The target is an RNA polymerase sigma factor 70 region 4 type 2 domain-containing protein from Sphingomonadaceae.

Target sequence: MTPAERIMMRHFLEERGRLYAVIAEKAGVSYALVRTFGRKLQNARLAHISVIPFDGCRLFLNARGVRVKRAVEILDRIERNRAQGPSLSQR

Starting nanobody, numbered sequentially along the chain: QVQLQESGGGLVQAGGSLRLSCAVSGIIFRIYFLYWYRQAPGKQRELVAIIIDENNQKYADSAKGRFTISRDNTKNTVYLQMDNLKPEDTAVYYCNAHRPPDDYWGQGTQVTVSS

In silico complex, binder last:
């Protein structure tokens, strides 16, 4: 998983999915990169993609996709704690 | 077992009003996108309205200003208030609950608007 893919993964929603345009904005990446990553997640059976009428393209994590998202969040916390030294951060 | 059951259809005079209801069971209602579609004889099914959440509704041009979609998450029910009805609104109206991979449809309720 690339650094950009890890950042995008943080912005996916579990319940009602999230618009590709919002993921692109929050992750600071192009819409095309979000679309490419969304297709990778769908092909890996971690997500579903749906075009919602009058709304846009949304990515919906399934249960497996949510577990991957949680793993990314744990790794981010571990890496942050090591960068901060011996402080016992509660994050 | 998922069930969507429309009600509130019927025969009404032009200029009249109807309120459609769709009661949904067997899902976690609040996380689904709710839609009303309609299909007149010999025509393709067309989207009438979508409600994403209580503050995010969209309407087809034919419905704007006359129809209002709403939802009650405590009753697991989506509504379509139809005002100033016209003969061209005559169709079977379907409710739809969508959240991929799930796409659930009701059996439809007939609305007939006489002139």

All structures and outcomes here are computed predictions, and none has been tested experimentally.

The first design changes the nanobody's isoleucine 31 to histidine and proline 100 to leucine. Ile31 rests on the target's Glu15, and Pro100 on its His48, Ser50 and Phe60. Against the starting sequence, the pair likely loses heavily on binding. No reliable complex emerges. Losing proline's rigid ring may loosen CDR3, though either replacement could be responsible.

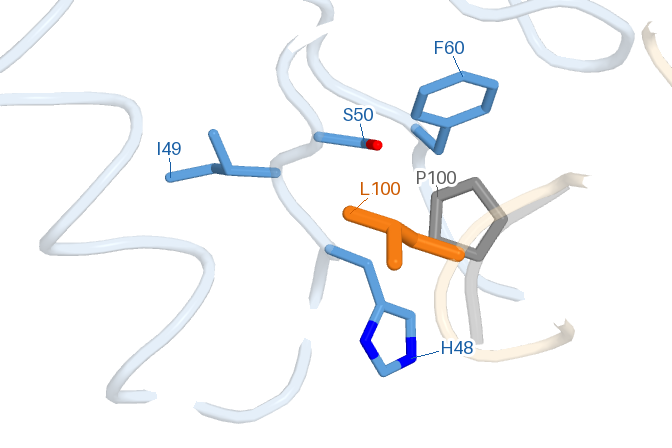
Proline 100 to leucine on the earlier pose, with the old side chain gray, the new one orange and the target's His48, Ser50 and Phe60 blue. These views use one predicted model apiece and draw its polar contacts as dashes; the text goes by what most predictions agree on, which may be fewer bonds.

Next, isoleucine 31 goes to glycine and proline 101 to leucine, at positions touching the target's Glu15 and His48, respectively. The variant is predicted to be a badly compromised binder, with no dependable placement on the target. Both replacements free up the backbone, which could make the loops costlier to order.

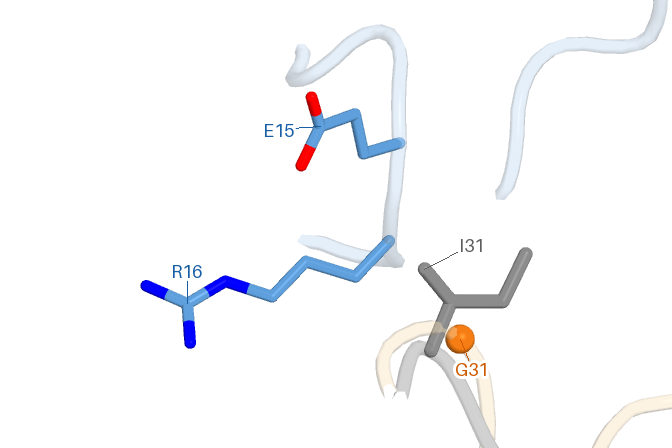
Isoleucine 31 to glycine, near the target's Glu15 and Arg16.

In CDR2, isoleucine 52 becomes asparagine. The isoleucine lies against the target's Asp55 and makes a backbone hydrogen bond with its Arg16. The prediction for binding: better.

Asn52 only grazes the target's Arg58, but the nanobody's Asp53 adds packing and a backbone hydrogen bond to its salt bridge with Arg16. The nanobody's Arg30 and Phe33 give up some contacts. Removing a side chain that branches close to the backbone may let the loop settle more comfortably. This design becomes the parent sequence.

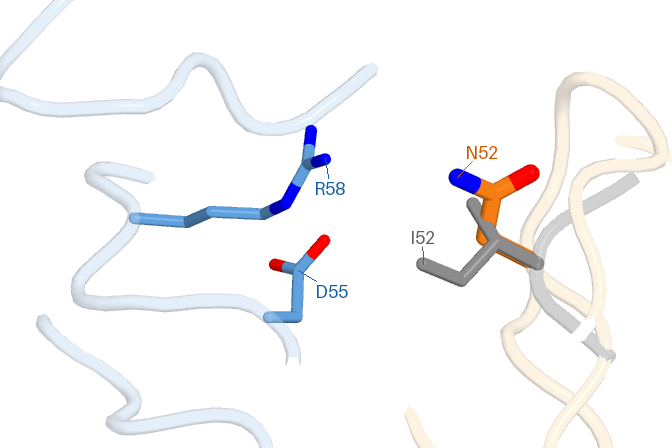
Isoleucine 52 to asparagine, beside the target's Asp55 and Arg58.

The next design takes phenylalanine 33 to arginine, tyrosine 35 to phenylalanine, isoleucine 50 to glutamine and proline 100 to asparagine. On the target, Phe33 covers Ile52 and Arg58, Tyr35 and Ile50 meet Pro53, and Pro100 touches His48, Ser50 and Phe60. The set likely binds far more weakly than the parent sequence. Its pose is uncertain. Polar groups on a largely nonpolar patch, including a positive charge near Arg58, are plausible causes.

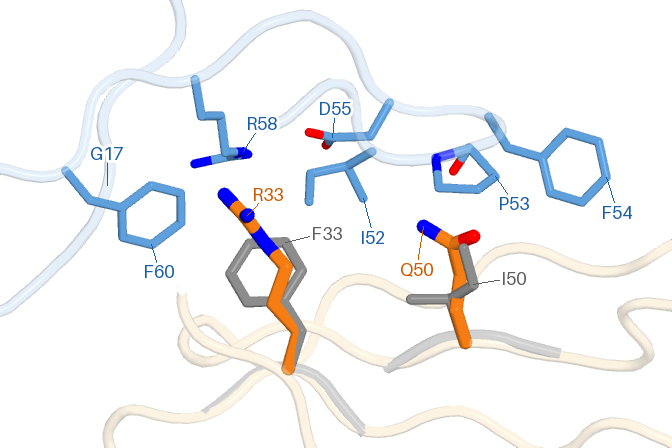
Phenylalanine 33 to arginine and isoleucine 50 to glutamine on the earlier pose, by the target's Ile52, Pro53 and Arg58.

Another design combines tyrosine 35 to leucine, isoleucine 50 to phenylalanine, aspartate 53 to glutamine and arginine 99 to isoleucine. The first two positions touch the target's Pro53, Asp53 pairs with its Arg16, and Arg99 reaches its Phe60 and Glu15 backbone. The modelled result is a much poorer binder, without a convincing pose. Neutral glutamine cannot keep the salt bridge, one of several possible explanations.

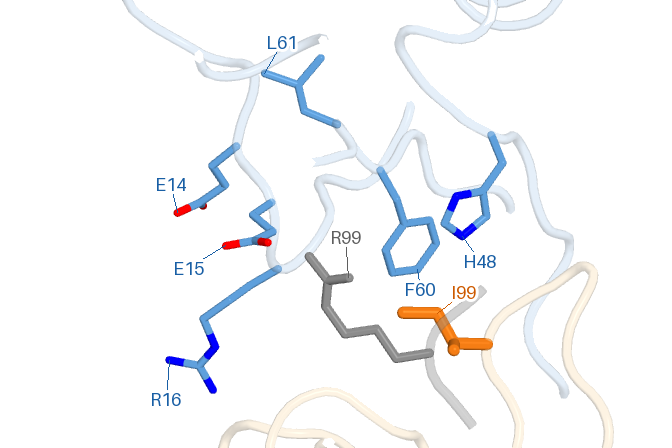
Arginine 99 to isoleucine, near the target's Glu15 and Phe60.

Tyrosine 35, which leans on the target's Pro53, changes to aspartate on its own. The predicted effect on binding: far worse. Asp35 finds no lasting partner, and the nanobody's His98 loses its hydrogen bond to the target's Ser50. A short, charged side chain probably leaves a gap and is costly to shield from water.

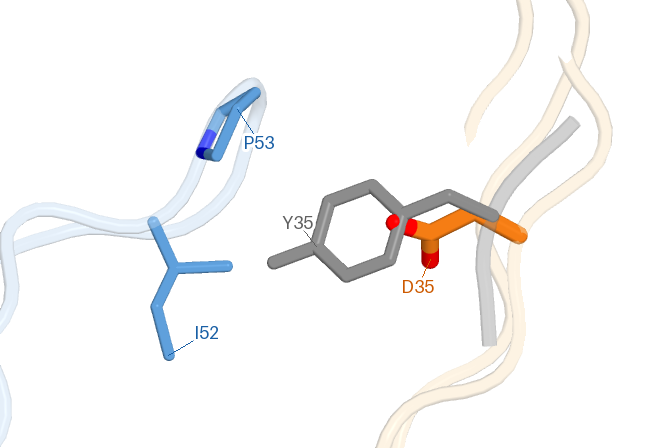
Tyrosine 35 to aspartate, facing the target's Ile52 and Pro53.

In CDR1, isoleucine 31 becomes leucine and phenylalanine 33 becomes tyrosine. Ile31 now only brushes the target's Glu15, while Phe33 sits on its Ile52 and Arg58. Against the parent sequence, the pair likely wins on binding.

Leu31 packs against both Glu15 and Arg16. Tyr33 keeps the old contacts, reaches the target's Phe60 and hydrogen bonds to Arg58. Fuller coverage of the surface may explain the gain, and both replacements carry forward.

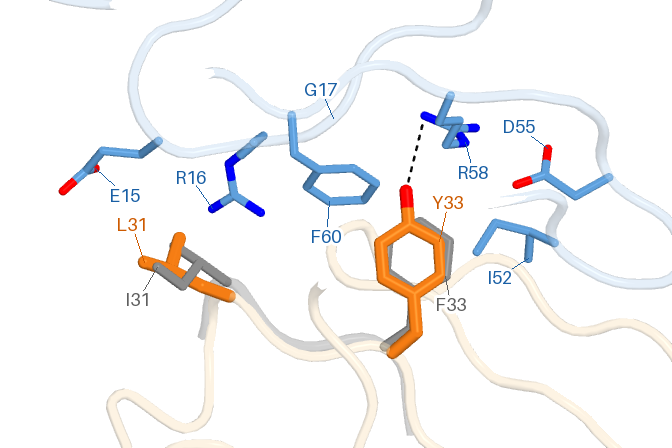
Isoleucine 31 to leucine and phenylalanine 33 to tyrosine, with the target's Glu15, Arg16, Ile52, Arg58 and Phe60.

Next come isoleucine 50 to tyrosine and proline 101 to serine, at positions resting on the target's Pro53 and His48, respectively. This variant is expected to be a severely weakened binder. Tyr50 packs against and hydrogen bonds to the target's Asp55, but Ser101 makes no stable contact. The nanobody's Leu47 leaves Pro53, and its Tyr33 and Asp53 each lose a hydrogen bond. The larger ring may shift the fit while serine loosens CDR3.

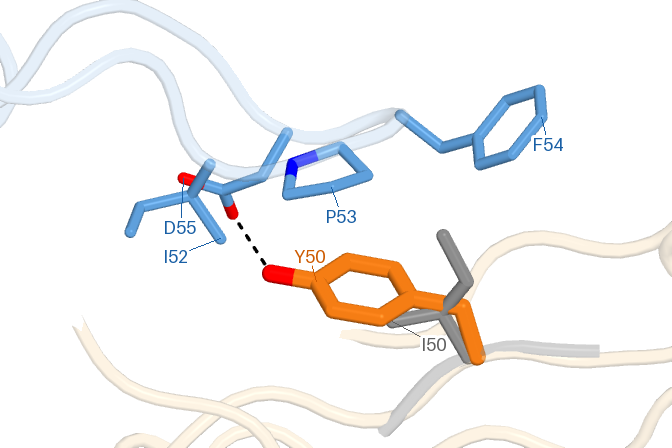
Isoleucine 50 to tyrosine, with the old binder on the new pose, near the target's Pro53 and Asp55.

The following design changes tyrosine 33 to phenylalanine, aspartate 53 to serine, histidine 98 to aspartate and aspartate 103 to asparagine. On the target, Tyr33 meets Ile52, Arg58 and Phe60, Asp53 pairs with Arg16, and His98 bonds to Ser50. The nanobody's Asp103 has no regular partner. The forecast for binding: much worse. No trustworthy pose appears, perhaps because the partners of Arg16 and Ser50 change together.

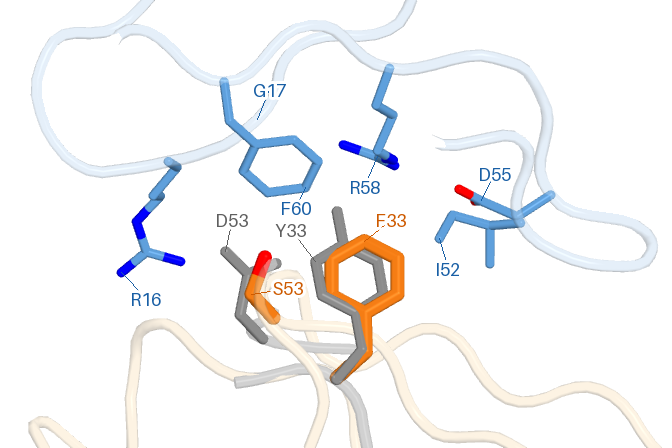
Tyrosine 33 to phenylalanine and aspartate 53 to serine, near the target's Arg16, Ile52 and Arg58.

Now asparagine 52 goes to leucine, glutamate 54 to aspartate, arginine 99 to tyrosine and aspartate 102 to arginine. Asn52 and Glu54 skim the target's Arg58 and Arg16, respectively, and Asp102 has no steady contact. Arg99 lies on the target's Phe60 and bonds to its Glu15 backbone. Together, the replacements likely beat the parent sequence on binding.

Tyr99 preserves both interactions and adds packing on Glu15. Leu52 touches the target only lightly, and Asp54 and Arg102 make no lasting contact. Nearby, the nanobody's Lys58 and His98 gain packing, while Tyr35 and Pro100 lose some and Asp53 drops its backbone hydrogen bond. The new aromatic ring is an attractive explanation, but its effect is not isolated. All four replacements join the parent sequence.

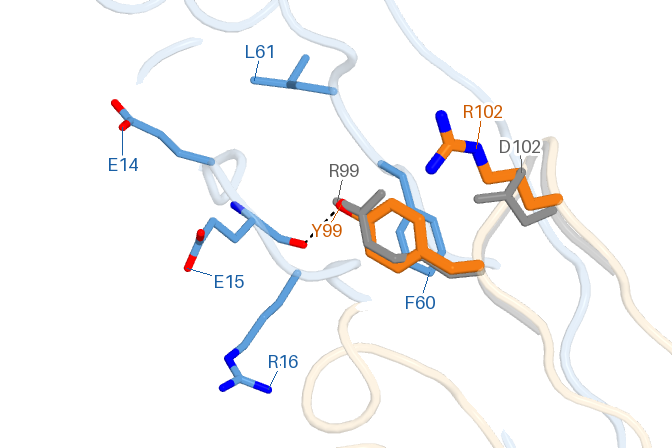
Arginine 99 to tyrosine and aspartate 102 to arginine, with the target's Glu15 and Phe60.

The next design takes tyrosine 35 to phenylalanine, lysine 58 to leucine, proline 100 to serine and proline 101 to arginine. On the target, Tyr35 grazes Ile52 and Pro53, Lys58 lies along Phe54 and Asp55, and the prolines cover His48 and Phe60. The variant is predicted to be a far weaker binder, and its placement is unresolved. Losing both prolines may undo the shape of CDR3.

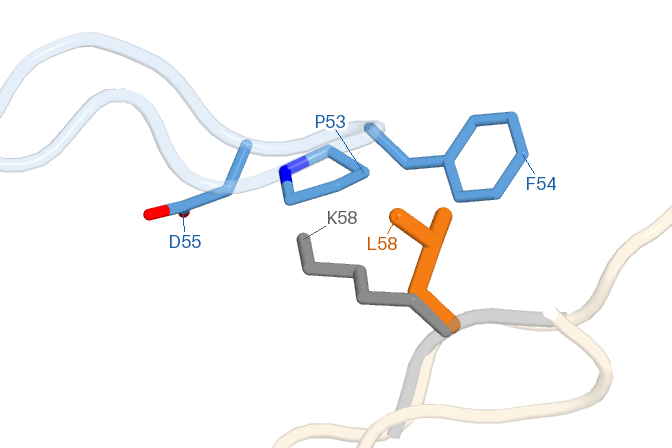
Lysine 58 to leucine on the earlier pose, beside the target's Phe54 and Asp55.

Aspartate 53 becomes asparagine and lysine 58 becomes isoleucine. Asp53 forms the salt bridge with the target's Arg16, and Lys58 packs on its Phe54 and Asp55. The computed verdict on binding: far worse. There is no credible pose to inspect. Asparagine is close to aspartate in shape, but both replacements remove a charge near an oppositely charged target residue, which may be the cost.

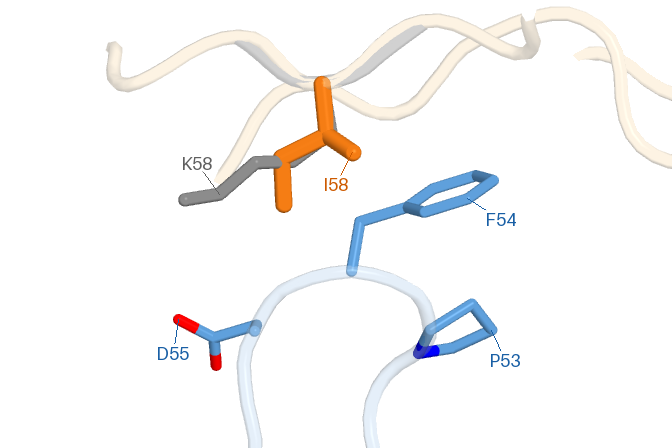
Lysine 58 to isoleucine on the earlier pose, by the target's Phe54 and Asp55.

Another design changes lysine 58 to valine, histidine 98 to alanine, proline 100 to alanine and proline 101 to asparagine. On the target, Lys58 contacts Phe54 and Asp55, His98 contacts Ser50, and the prolines contact His48 and Phe60. Against the parent sequence, it likely loses by a wide margin on binding. No arrangement is well supported, plausibly because so much packing is stripped away at once.

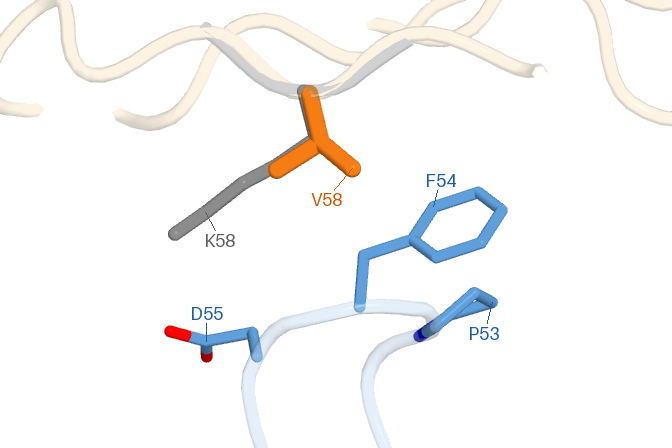
Lysine 58 to valine on the earlier pose, near the target's Pro53, Phe54 and Asp55.

Next, leucine 31 goes to histidine, tyrosine 33 to asparagine, aspartate 53 to tryptophan and proline 100 to phenylalanine. Between them, the old residues touch the target's Glu15, Arg16, His48, Ile52, Arg58 and Phe60. The variant is modelled as a greatly impaired binder, with no reliable docking position. It trades away a central ring and a salt bridge while adding bulk, so the cause cannot be narrowed down.

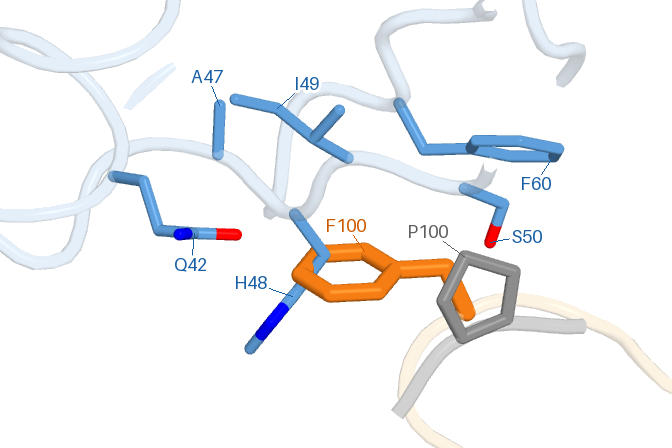
Proline 100 to phenylalanine on the earlier pose, against the target's His48, Ser50 and Phe60.

Tyrosine 33 returns to phenylalanine, with nothing else changed. The tyrosine packs on the target's Ile52, Arg58 and Phe60 and hydrogen bonds to Arg58. The prediction for binding: about the same.

Phe33 keeps the packing and loses only the hydrogen bond, suggesting that the ring matters more than the hydroxyl. Leu31 may therefore have driven the earlier CDR1 gain, although the background has changed since. The parent sequence keeps Tyr33.

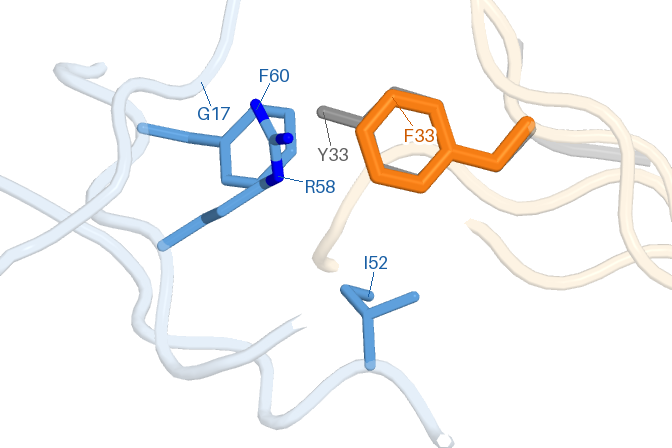
Tyrosine 33 to phenylalanine, among the target's Ile52, Arg58 and Phe60.

The following design pairs tyrosine 33 to alanine with tyrosine 99 to phenylalanine. Both tyrosines touch the target's Phe60, with Tyr33 also on its Ile52 and Arg58 and Tyr99 on its Glu15. The pair likely falls far behind the parent sequence on binding. Ala33 no longer holds any contact, and Phe99 keeps Phe60 but loses the packing and hydrogen bond with Glu15. Either loss could account for the drop.

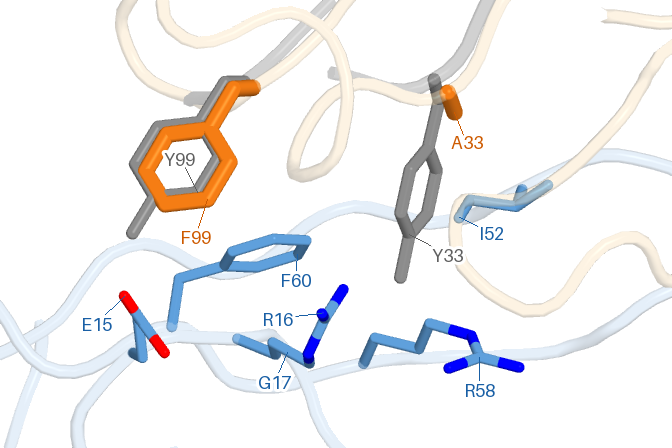
Tyrosine 33 to alanine and tyrosine 99 to phenylalanine, near the target's Glu15, Ile52, Arg58 and Phe60.

Tyrosine 35, now in only light contact with the target's Ile52 and Pro53, changes to valine. The variant is expected to be a weaker binder. Val35 makes no steady contact, and the nanobody's Ile50 and His98 lose packing on the target's Pro53 and Ser50, respectively. As with aspartate here, the effects spread, suggesting that the tyrosine braces its neighbors.

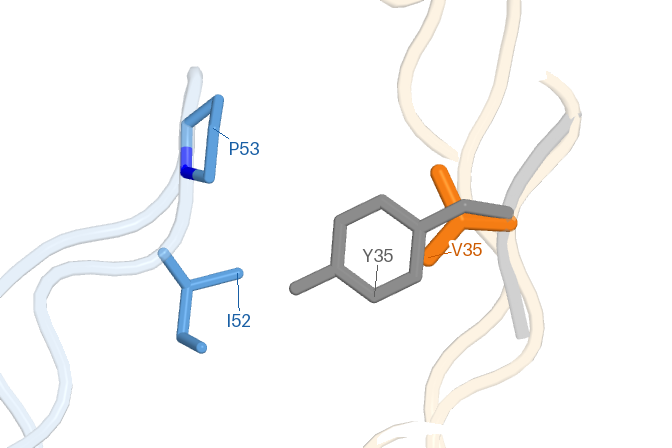
Tyrosine 35 to valine, opposite the target's Ile52 and Pro53.

Isoleucine 50, which sits on the target's Pro53, becomes methionine. The computed effect on binding: much worse.

Met50 actually touches more of the target, spanning Ile52, Pro53 and Phe54. However, the nanobody's Asp53 loses its salt bridge to the target's Arg16, and Leu31 loses its packing there, although Tyr33 and Leu52 pick up contacts with that arginine. The longer side chain may nudge the nanobody into a fit that sacrifices a valuable charge pair.

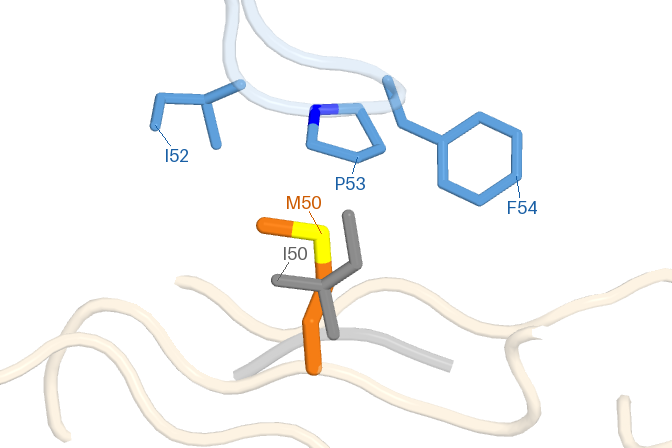
Isoleucine 50 to methionine, against the target's Ile52, Pro53 and Phe54.

Tyrosine 33 goes to leucine and tyrosine 99 to glycine. Between them, these rings cover the target's Glu15, Ile52, Arg58 and Phe60. Against the parent sequence, the design likely suffers a large loss in binding. Its pose is undetermined, perhaps because both aromatic partners of Phe60 are gone.

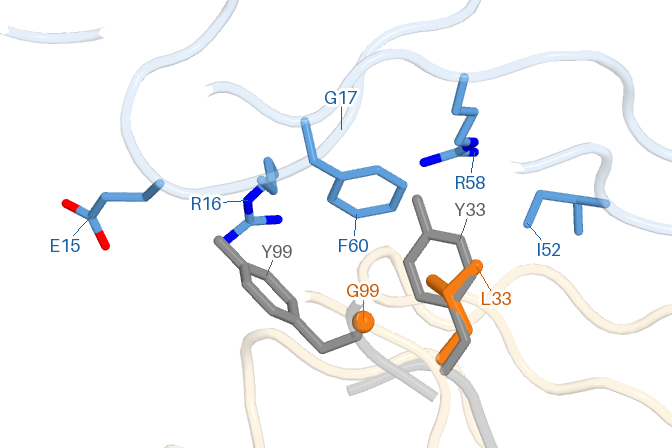
Tyrosine 33 to leucine and tyrosine 99 to glycine, with the target's Glu15, Ile52, Arg58 and Phe60.

The best design overall is the tenth, carrying Leu31, Tyr33, Leu52, Asp54, Tyr99 and Arg102. It has a confidently modelled interface and is predicted to bind far better than the starting nanobody.

Final sequence: QVQLQESGGGLVQAGGSLRLSCAVSGIIFRLYYLYWYRQAPGKQRELVAIILDDNNQKYADSAKGRFTISRDNTKNTVYLQMDNLKPEDTAVYYCNAHYPPRDYWGQGTQVTVSS

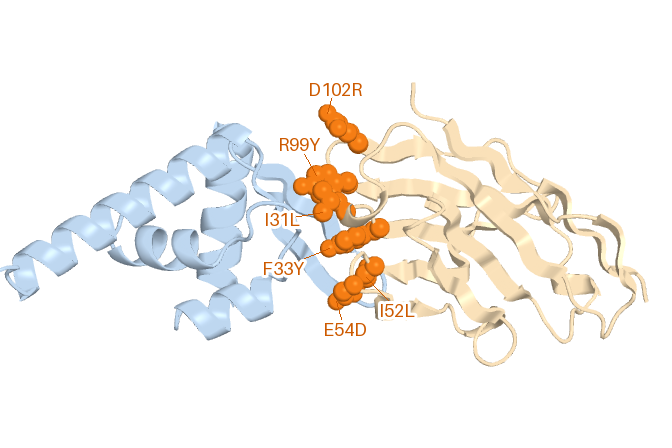
The whole final complex, with the target pale blue, the nanobody pale orange and side chains that differ from the start as orange spheres.

The predictions favor a binder that covers the target's strand surface around Ile52, Arg58 and Phe60 with aromatic rings: tyrosine or phenylalanine at nanobody position 33, and tyrosine at 99, which also reaches the target's Glu15. At the Glu15 and Arg16 loop, they favor leucine at nanobody position 31 and a negative charge at 53, with the untested Arg30 supplying a second salt bridge. Around the target's Pro53, Phe54 and Asp55, the preferred nanobody residues remain Tyr35, Ile50 and Lys58, alongside the untested Leu47. The target's His48 and Ser50 appear well served by the nanobody's His98, Pro100 and Pro101.

The clearest things to avoid in the nanobody are a small or acidic residue at 35 and methionine at 50, each predicted to weaken binding on its own. Designs that remove the ring at 33, the charges at 53 or 58, His98 or either CDR3 proline also fare badly in the models, though always alongside other replacements.